Fitting a minibinder to an archaeal winged helix domain

How can a small protein cover a greasy patch while also accommodating the charged and polar groups around it? That was the problem posed by an archaeal ArnR1-like winged helix-turn-helix domain-containing protein, where a tryptophan and its aliphatic neighbors lay beside lysines, arginines and exposed backbone.

The target sequence was: MSNQVFYLPEEAKSALILLSQMSRGERLKNIVKRLERSHRPWTCGKAEMTPEETIEWLVDRGLATMTKAGWVEITTEGRKLVQKIWIEVHKQKTT

The 85-residue binder began as: SKEEEAIKFGNLYLKILGLKDYKNLLIIFIKAFYEIKNKPKLSLKEIKKYIKKKIKKSKKFDKEEIQDYTDSLAEMLYFYLYKLN

Backbone model:
Amino acid sequence: MSNQVFYLPEEAKSALILLSQMSRGERLKNIVKRLERSHRPWTCGKAEMTPEETIEWLVDRGLATMTKAGWVEITTEGRKLVQKIWIEVHKQKTT
Amino acid sequence: SKEEEAIKFGNLYLKILGLKDYKNLLIIFIKAFYEIKNKPKLSLKEIKKYIKKKIKKSKKFDKEEIQDYTDSLAEMLYFYLYKLN
Repeated sequence: MSNQVFYLPEEAKSALILLSQMSRGERLKNIVKRLERSHRPWTCGKAEMTPEETIEWLVDRGLATMTKAGWVEITTEGRKLVQKIWIEVHKQKTT
Repeated sequence: SKEEEAIKFGNLYLKILGLKDYKNLLIIFIKAFYEIKNKPKLSLKEIKKYIKKKIKKSKKFDKEEIQDYTDSLAEMLYFYLYKLN
């Protein structure tokens, strides 16, 4: 699982990376607000999923968790996937 | 060159992260990289203070954007300088 190349929707990549930059969890409504305000899938109208649907998509796949109170946190598996993205981007910077 | 590599990395990563202001943030990232790359290692906290100053000085972002973009850009620079290279 951890070594699989995984193709994520643009919304999912953007949201997952945002969650990885938080040292602890955050309320869903604050995450939604930040994605809608500052993240291009939603600011430019390209998103096929709402921010809420995107977070649910991540939770369904074990990349994030959400409590009944709406507290969202990235999982260890989510962090591993973000690390693969960092590594891939780093490889592409070399000409 | 090292600058060309940092530009390519920053452009690709900021596009994946999806920030709507990524072009302005790329400029800030590259300037910060150039100023810090030859200095002794800085903590993430020190890089956050430095990046926050640069973002505020640009006068292009509101208060919430300053905080959000500082967190993203500082972590990006720290990782690029000390974990990827």

All structures and effects here came from computation, with nothing measured by experiment.

The first variant combined E to D at position 64 with F to M at position 79, and gave a large predicted gain. Both sat in the binder's fourth helix. The shorter acid still touched target R37 but lost its salt bridges to K33 and R37, while methionine replaced the ring against target W86. Contacts with target T94 and T95 appeared elsewhere. Neither edit could be credited alone, and both entered the running best.

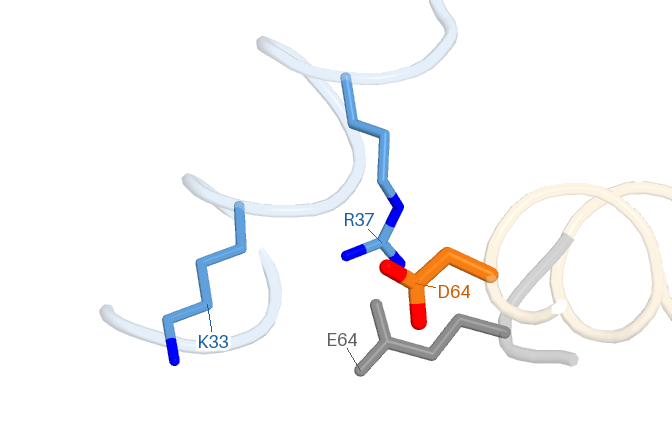
E to D at position 64 is shown near target K33 and R37, with the old side chain gray, the new one orange and target residues blue. Each close-up shows one of several predicted models, with close polar atoms joined by dashes; the text follows the consensus of the predictions, so the two can differ.

Y to P at position 13, in the first helix, ranked far lower. Tyrosine had rested against target I17, W86 and V89, whereas the variant could not be placed reliably. Proline lacks a backbone hydrogen-bond donor and probably disturbed the helix.

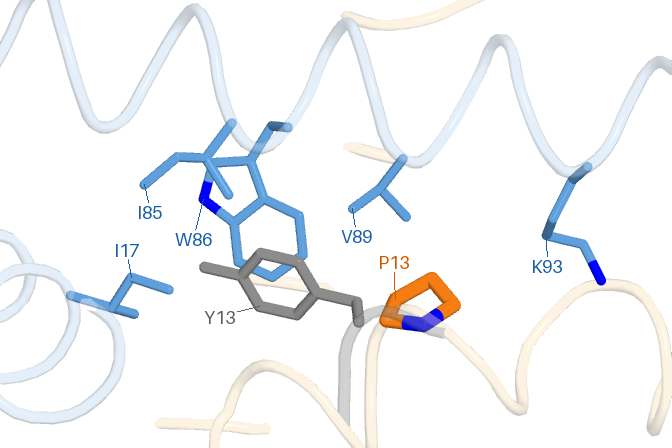
Y to P at position 13 is shown with target I17, W86 and V89.

For E to R at position 5, also in the first helix, the predicted effect was strongly negative. Arginine still touched target K93, but the salt bridge to it disappeared, as did binder contacts with target Q92, T94 and T95. Putting a positive charge beside lysine was a likely cause.

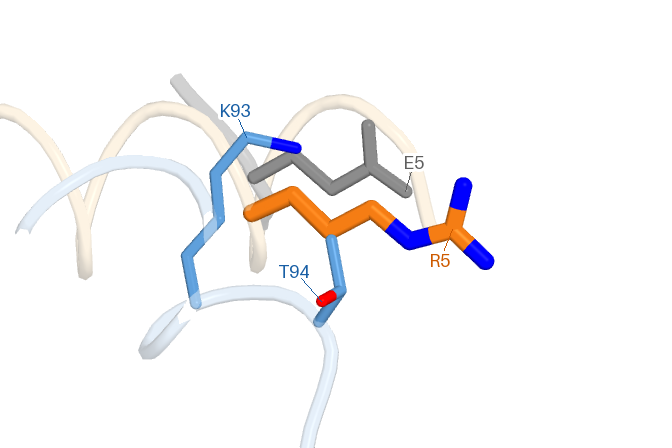
E to R at position 5 appears beside target K93 and T94.

Y to I at position 13 brought a predicted loss. Isoleucine kept target W86 and V89 but no longer reached I17. Its branch close to the backbone may have suited this helical site poorly.

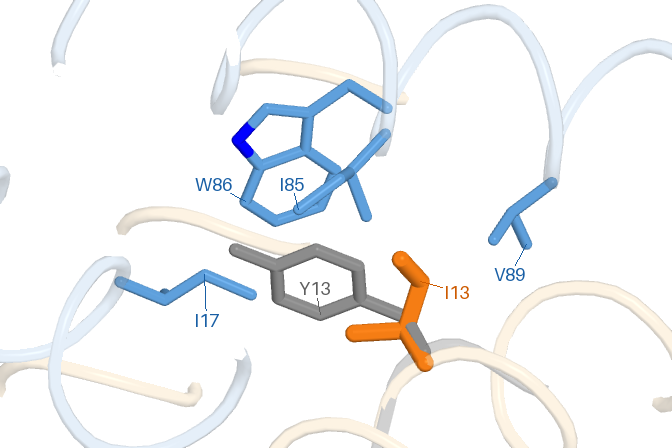
Y to I at position 13 appears with target I17, W86 and V89.

Pairing G to N at position 18 with E to N at position 75 was computed to be unfavorable. In the loop after the first helix, N18 kept the backbone hydrogen bond to target R40 and added contact with P41. In the fourth helix, N75 settled against target Q21. Contacts with target Q92 and T94 were lost elsewhere, and the two edits' effects could not be separated.

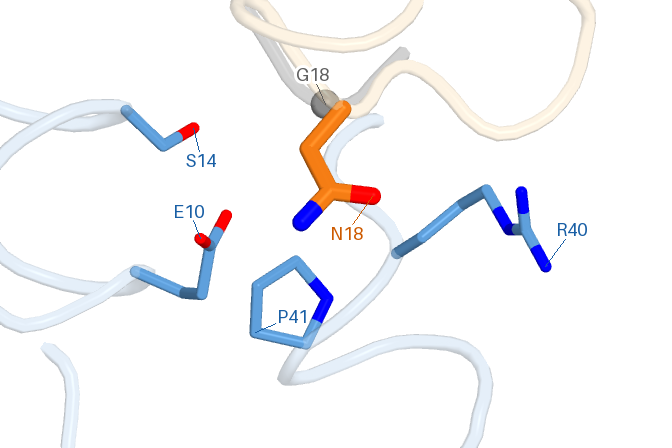
G to N at position 18 is drawn with target S14, R40 and P41.

Y to R at position 69 was expected to hurt greatly. This fourth-helix tyrosine had leaned on target S38, and no dependable complex emerged with arginine. The target's nearby arginines may have repelled the added charge.

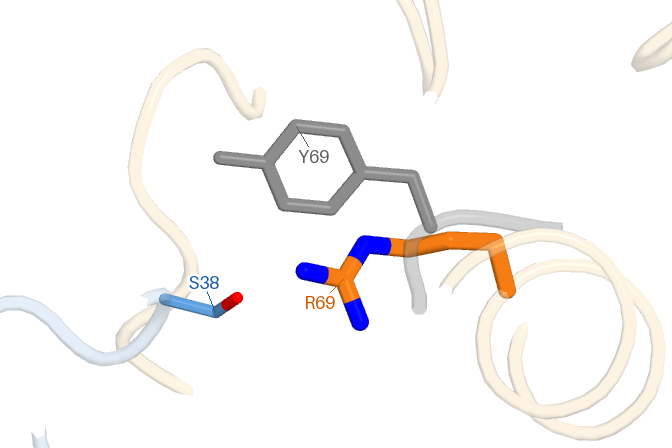
Y to R at position 69 is shown beside target S38.

Y to E at position 80, farther along that helix, produced a large predicted loss. The ring had lain against target K93; with glutamate, the binding arrangement became uncertain. An acid can pair with lysine, but a broad surface against its carbon chain apparently mattered more here.

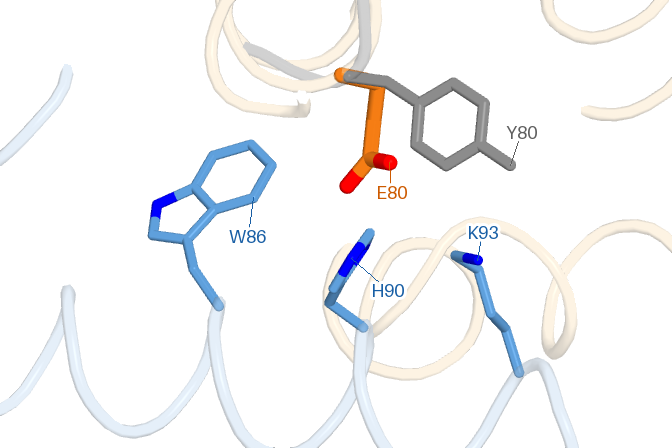
Y to E at position 80 is overlaid on the earlier pose, near target W86, H90 and K93.

Y to M at position 13 ranked higher and joined the running best. Methionine held target W86 and V89 while giving up I17, and binder E5 lost its salt bridge to target K93. Isoleucine had kept the same two partners, so the difference may have come from methionine's flexible, unbranched chain, which sits comfortably in helices.

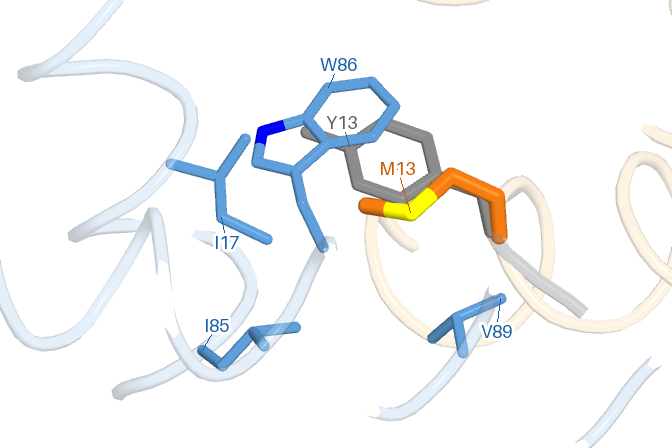
Y to M at position 13 is drawn among target I17, I85, W86 and V89.

D to S at position 68 left the ranking about level and was not kept. This fourth-helix aspartate had formed salt bridges with target R34 and R37 and a hydrogen bond with S38, whereas serine only grazed the surface. A new bridge from binder D62 to target R37 may have compensated.

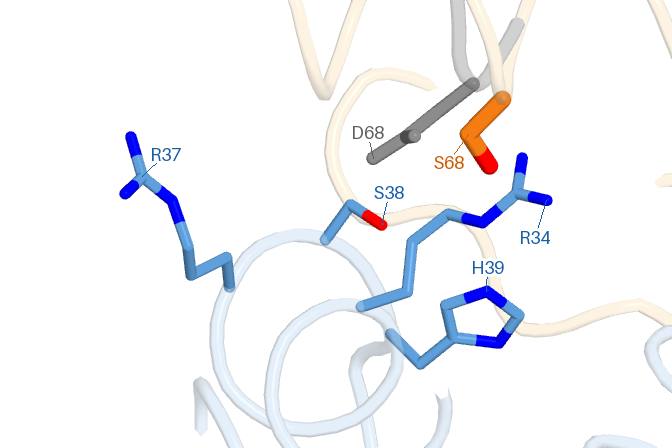
D to S at position 68 appears with target R34, R37, S38 and H39.

Together, K to R at position 20 and L to V at position 84 were computed to be strongly unfavorable. Both loop residues kept their backbone hydrogen bonds, but R20 stopped nestling against target S38, and V84 fell short of target W86. Binder N85 also lost its hydrogen bond to target H90, although E5 regained its salt bridge. Either edit could have been responsible.

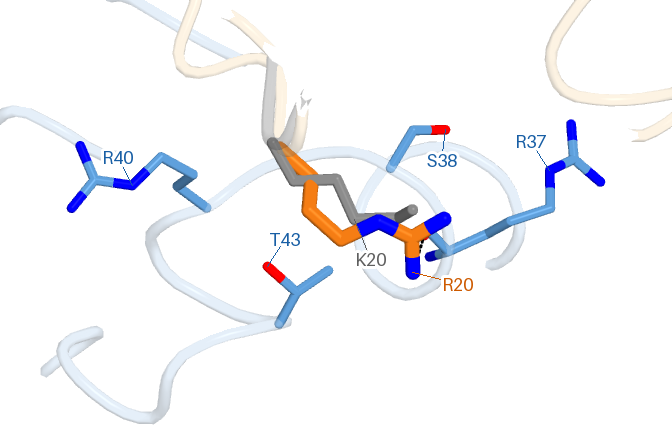
K to R at position 20 is shown with target S38, R40 and T43.

K to I at position 20 ranked far lower. Isoleucine preserved the backbone bond to target S38 and the packing against S38 and T43, so the contacts did not explain the result.

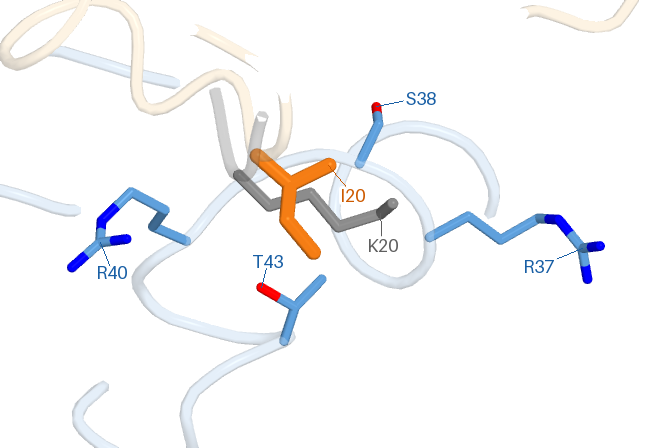
K to I at position 20 is drawn near target S38, R40 and T43.

Combining E to T at position 5 with M to V at position 13 had a strongly negative predicted effect. The original residues had touched target K93 and T94, and W86 and V89, respectively, but the variant found no trustworthy placement. Two side chains branching near the backbone may have strained the first helix.

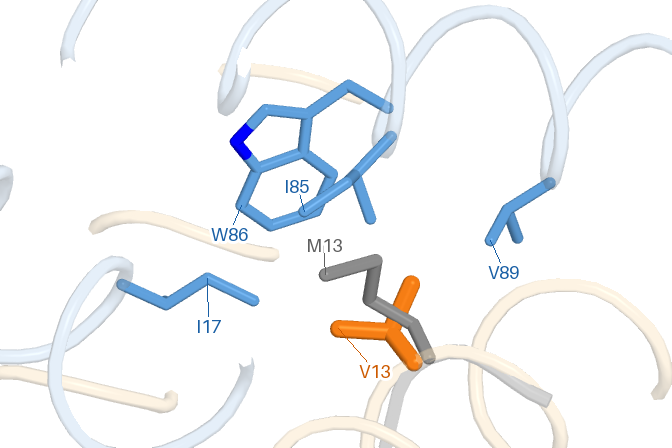
M to V at position 13 appears with target I17, I85, W86 and V89.

E to Q at position 75 was predicted to be roughly neutral and was set aside. The amide preserved the hydrogen bond to target Q21 and the contact with W86, suggesting that the charge was dispensable.

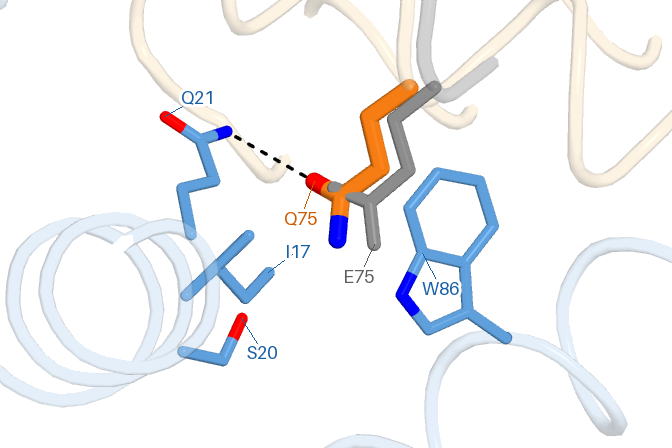
E to Q at position 75 is shown near target S20, Q21 and W86.

L to I at position 17, at the end of the first helix, was expected to help and entered the running best. Both residues made backbone hydrogen bonds to target S14 and H39 and touched target I17. The unchanged contacts offered no explanation, though a subtly better fit was possible.

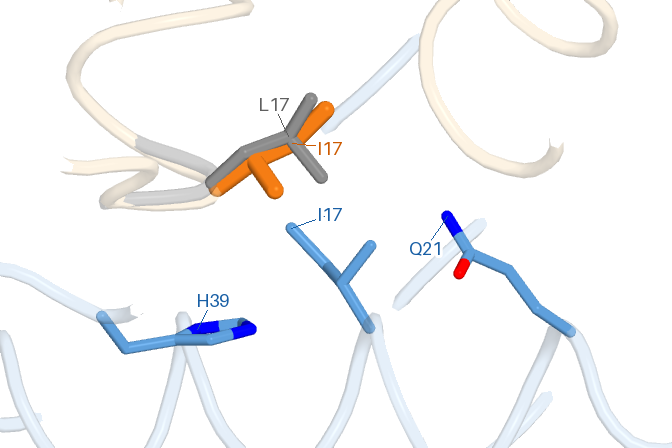
L to I at binder position 17 appears beside target I17, Q21 and H39.

M to I at position 76 made little predicted difference and was not retained. Either side chain reached target W86 from the fourth helix, suggesting some tolerance for hydrophobic shape. Binder D68 added packing against target S38 without evident benefit.

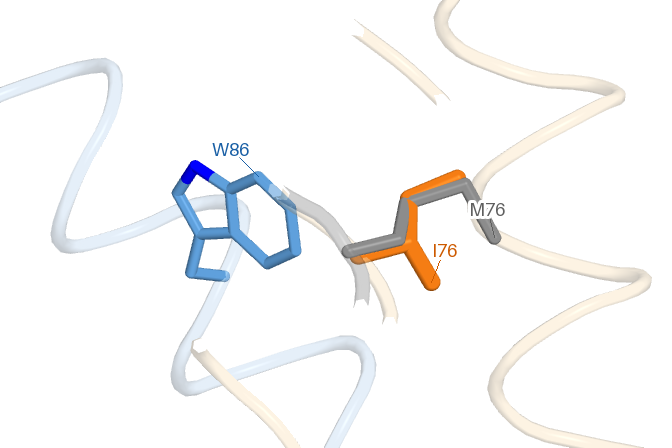
M to I at position 76 is drawn beside target W86.

M to V at position 13, now alone, gave a large predicted loss. Valine still touched target W86 and V89, while binder E5 lost target T94. As with isoleucine here, early branching probably fitted poorly, and valine had even less reach.

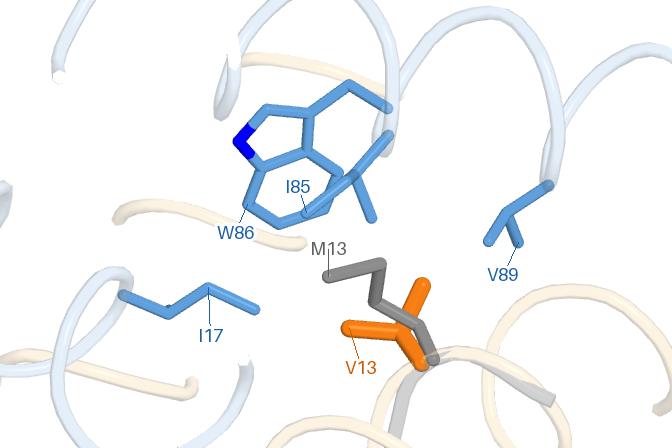
M to V at position 13 is shown among target I17, I85, W86 and V89.

G to S at position 18 ranked far lower. Glycine had bonded backbone to backbone with target R40, and the serine variant could not be positioned with confidence. The loop may favor a conformation easiest for glycine, although asparagine had preserved that bond.

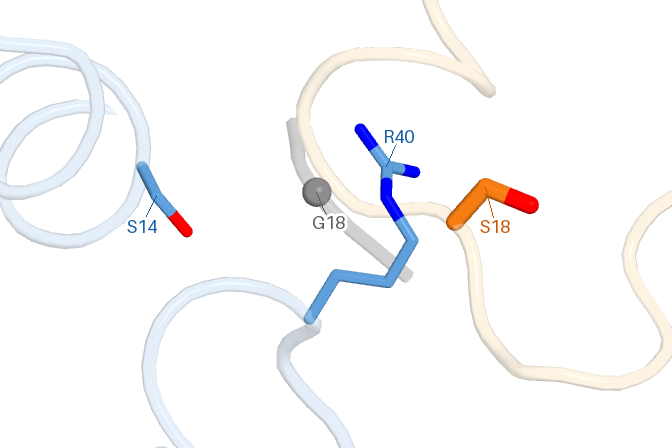
G to S at position 18 is overlaid on the earlier pose, beside target S14 and R40.

The best design overall carried Y to M at position 13, L to I at position 17, E to D at position 64 and F to M at position 79. It ranked far higher than the start, with a confidently predicted interface.

Its sequence was: SKEEEAIKFGNLMLKIIGLKDYKNLLIIFIKAFYEIKNKPKLSLKEIKKYIKKKIKKSKKFDKDEIQDYTDSLAEMLYMYLYKLN

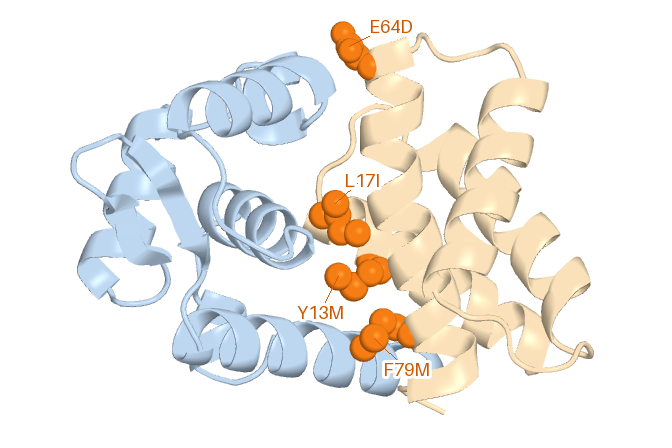
The final complex is shown with the target pale blue, the binder pale orange and the changed side chains as orange spheres.

So what did this target want? The predictions favored hydrophobic cover for target W86 and V89, supplied by binder F9, M13, M76, M79 and L84, with flexible methionine the best residue tried at position 13. They favored isoleucine at 17, glycine at 18 and lysine at 20, along a binder stretch whose backbone bonded to target S14, S38, H39 and R40. They also favored keeping binder E5 and Y80 beside target K93, and binder Y69 against target S38.

Binder acids at 64, 68 and 71 faced target R34 and R37, although serine was tolerated at 68, as was glutamine at 75. The choices to avoid in the binder, by these predictions, were arginine at 5 or 69, glutamate at 80, proline or early-branching side chains at 13, serine at 18 and isoleucine at 20.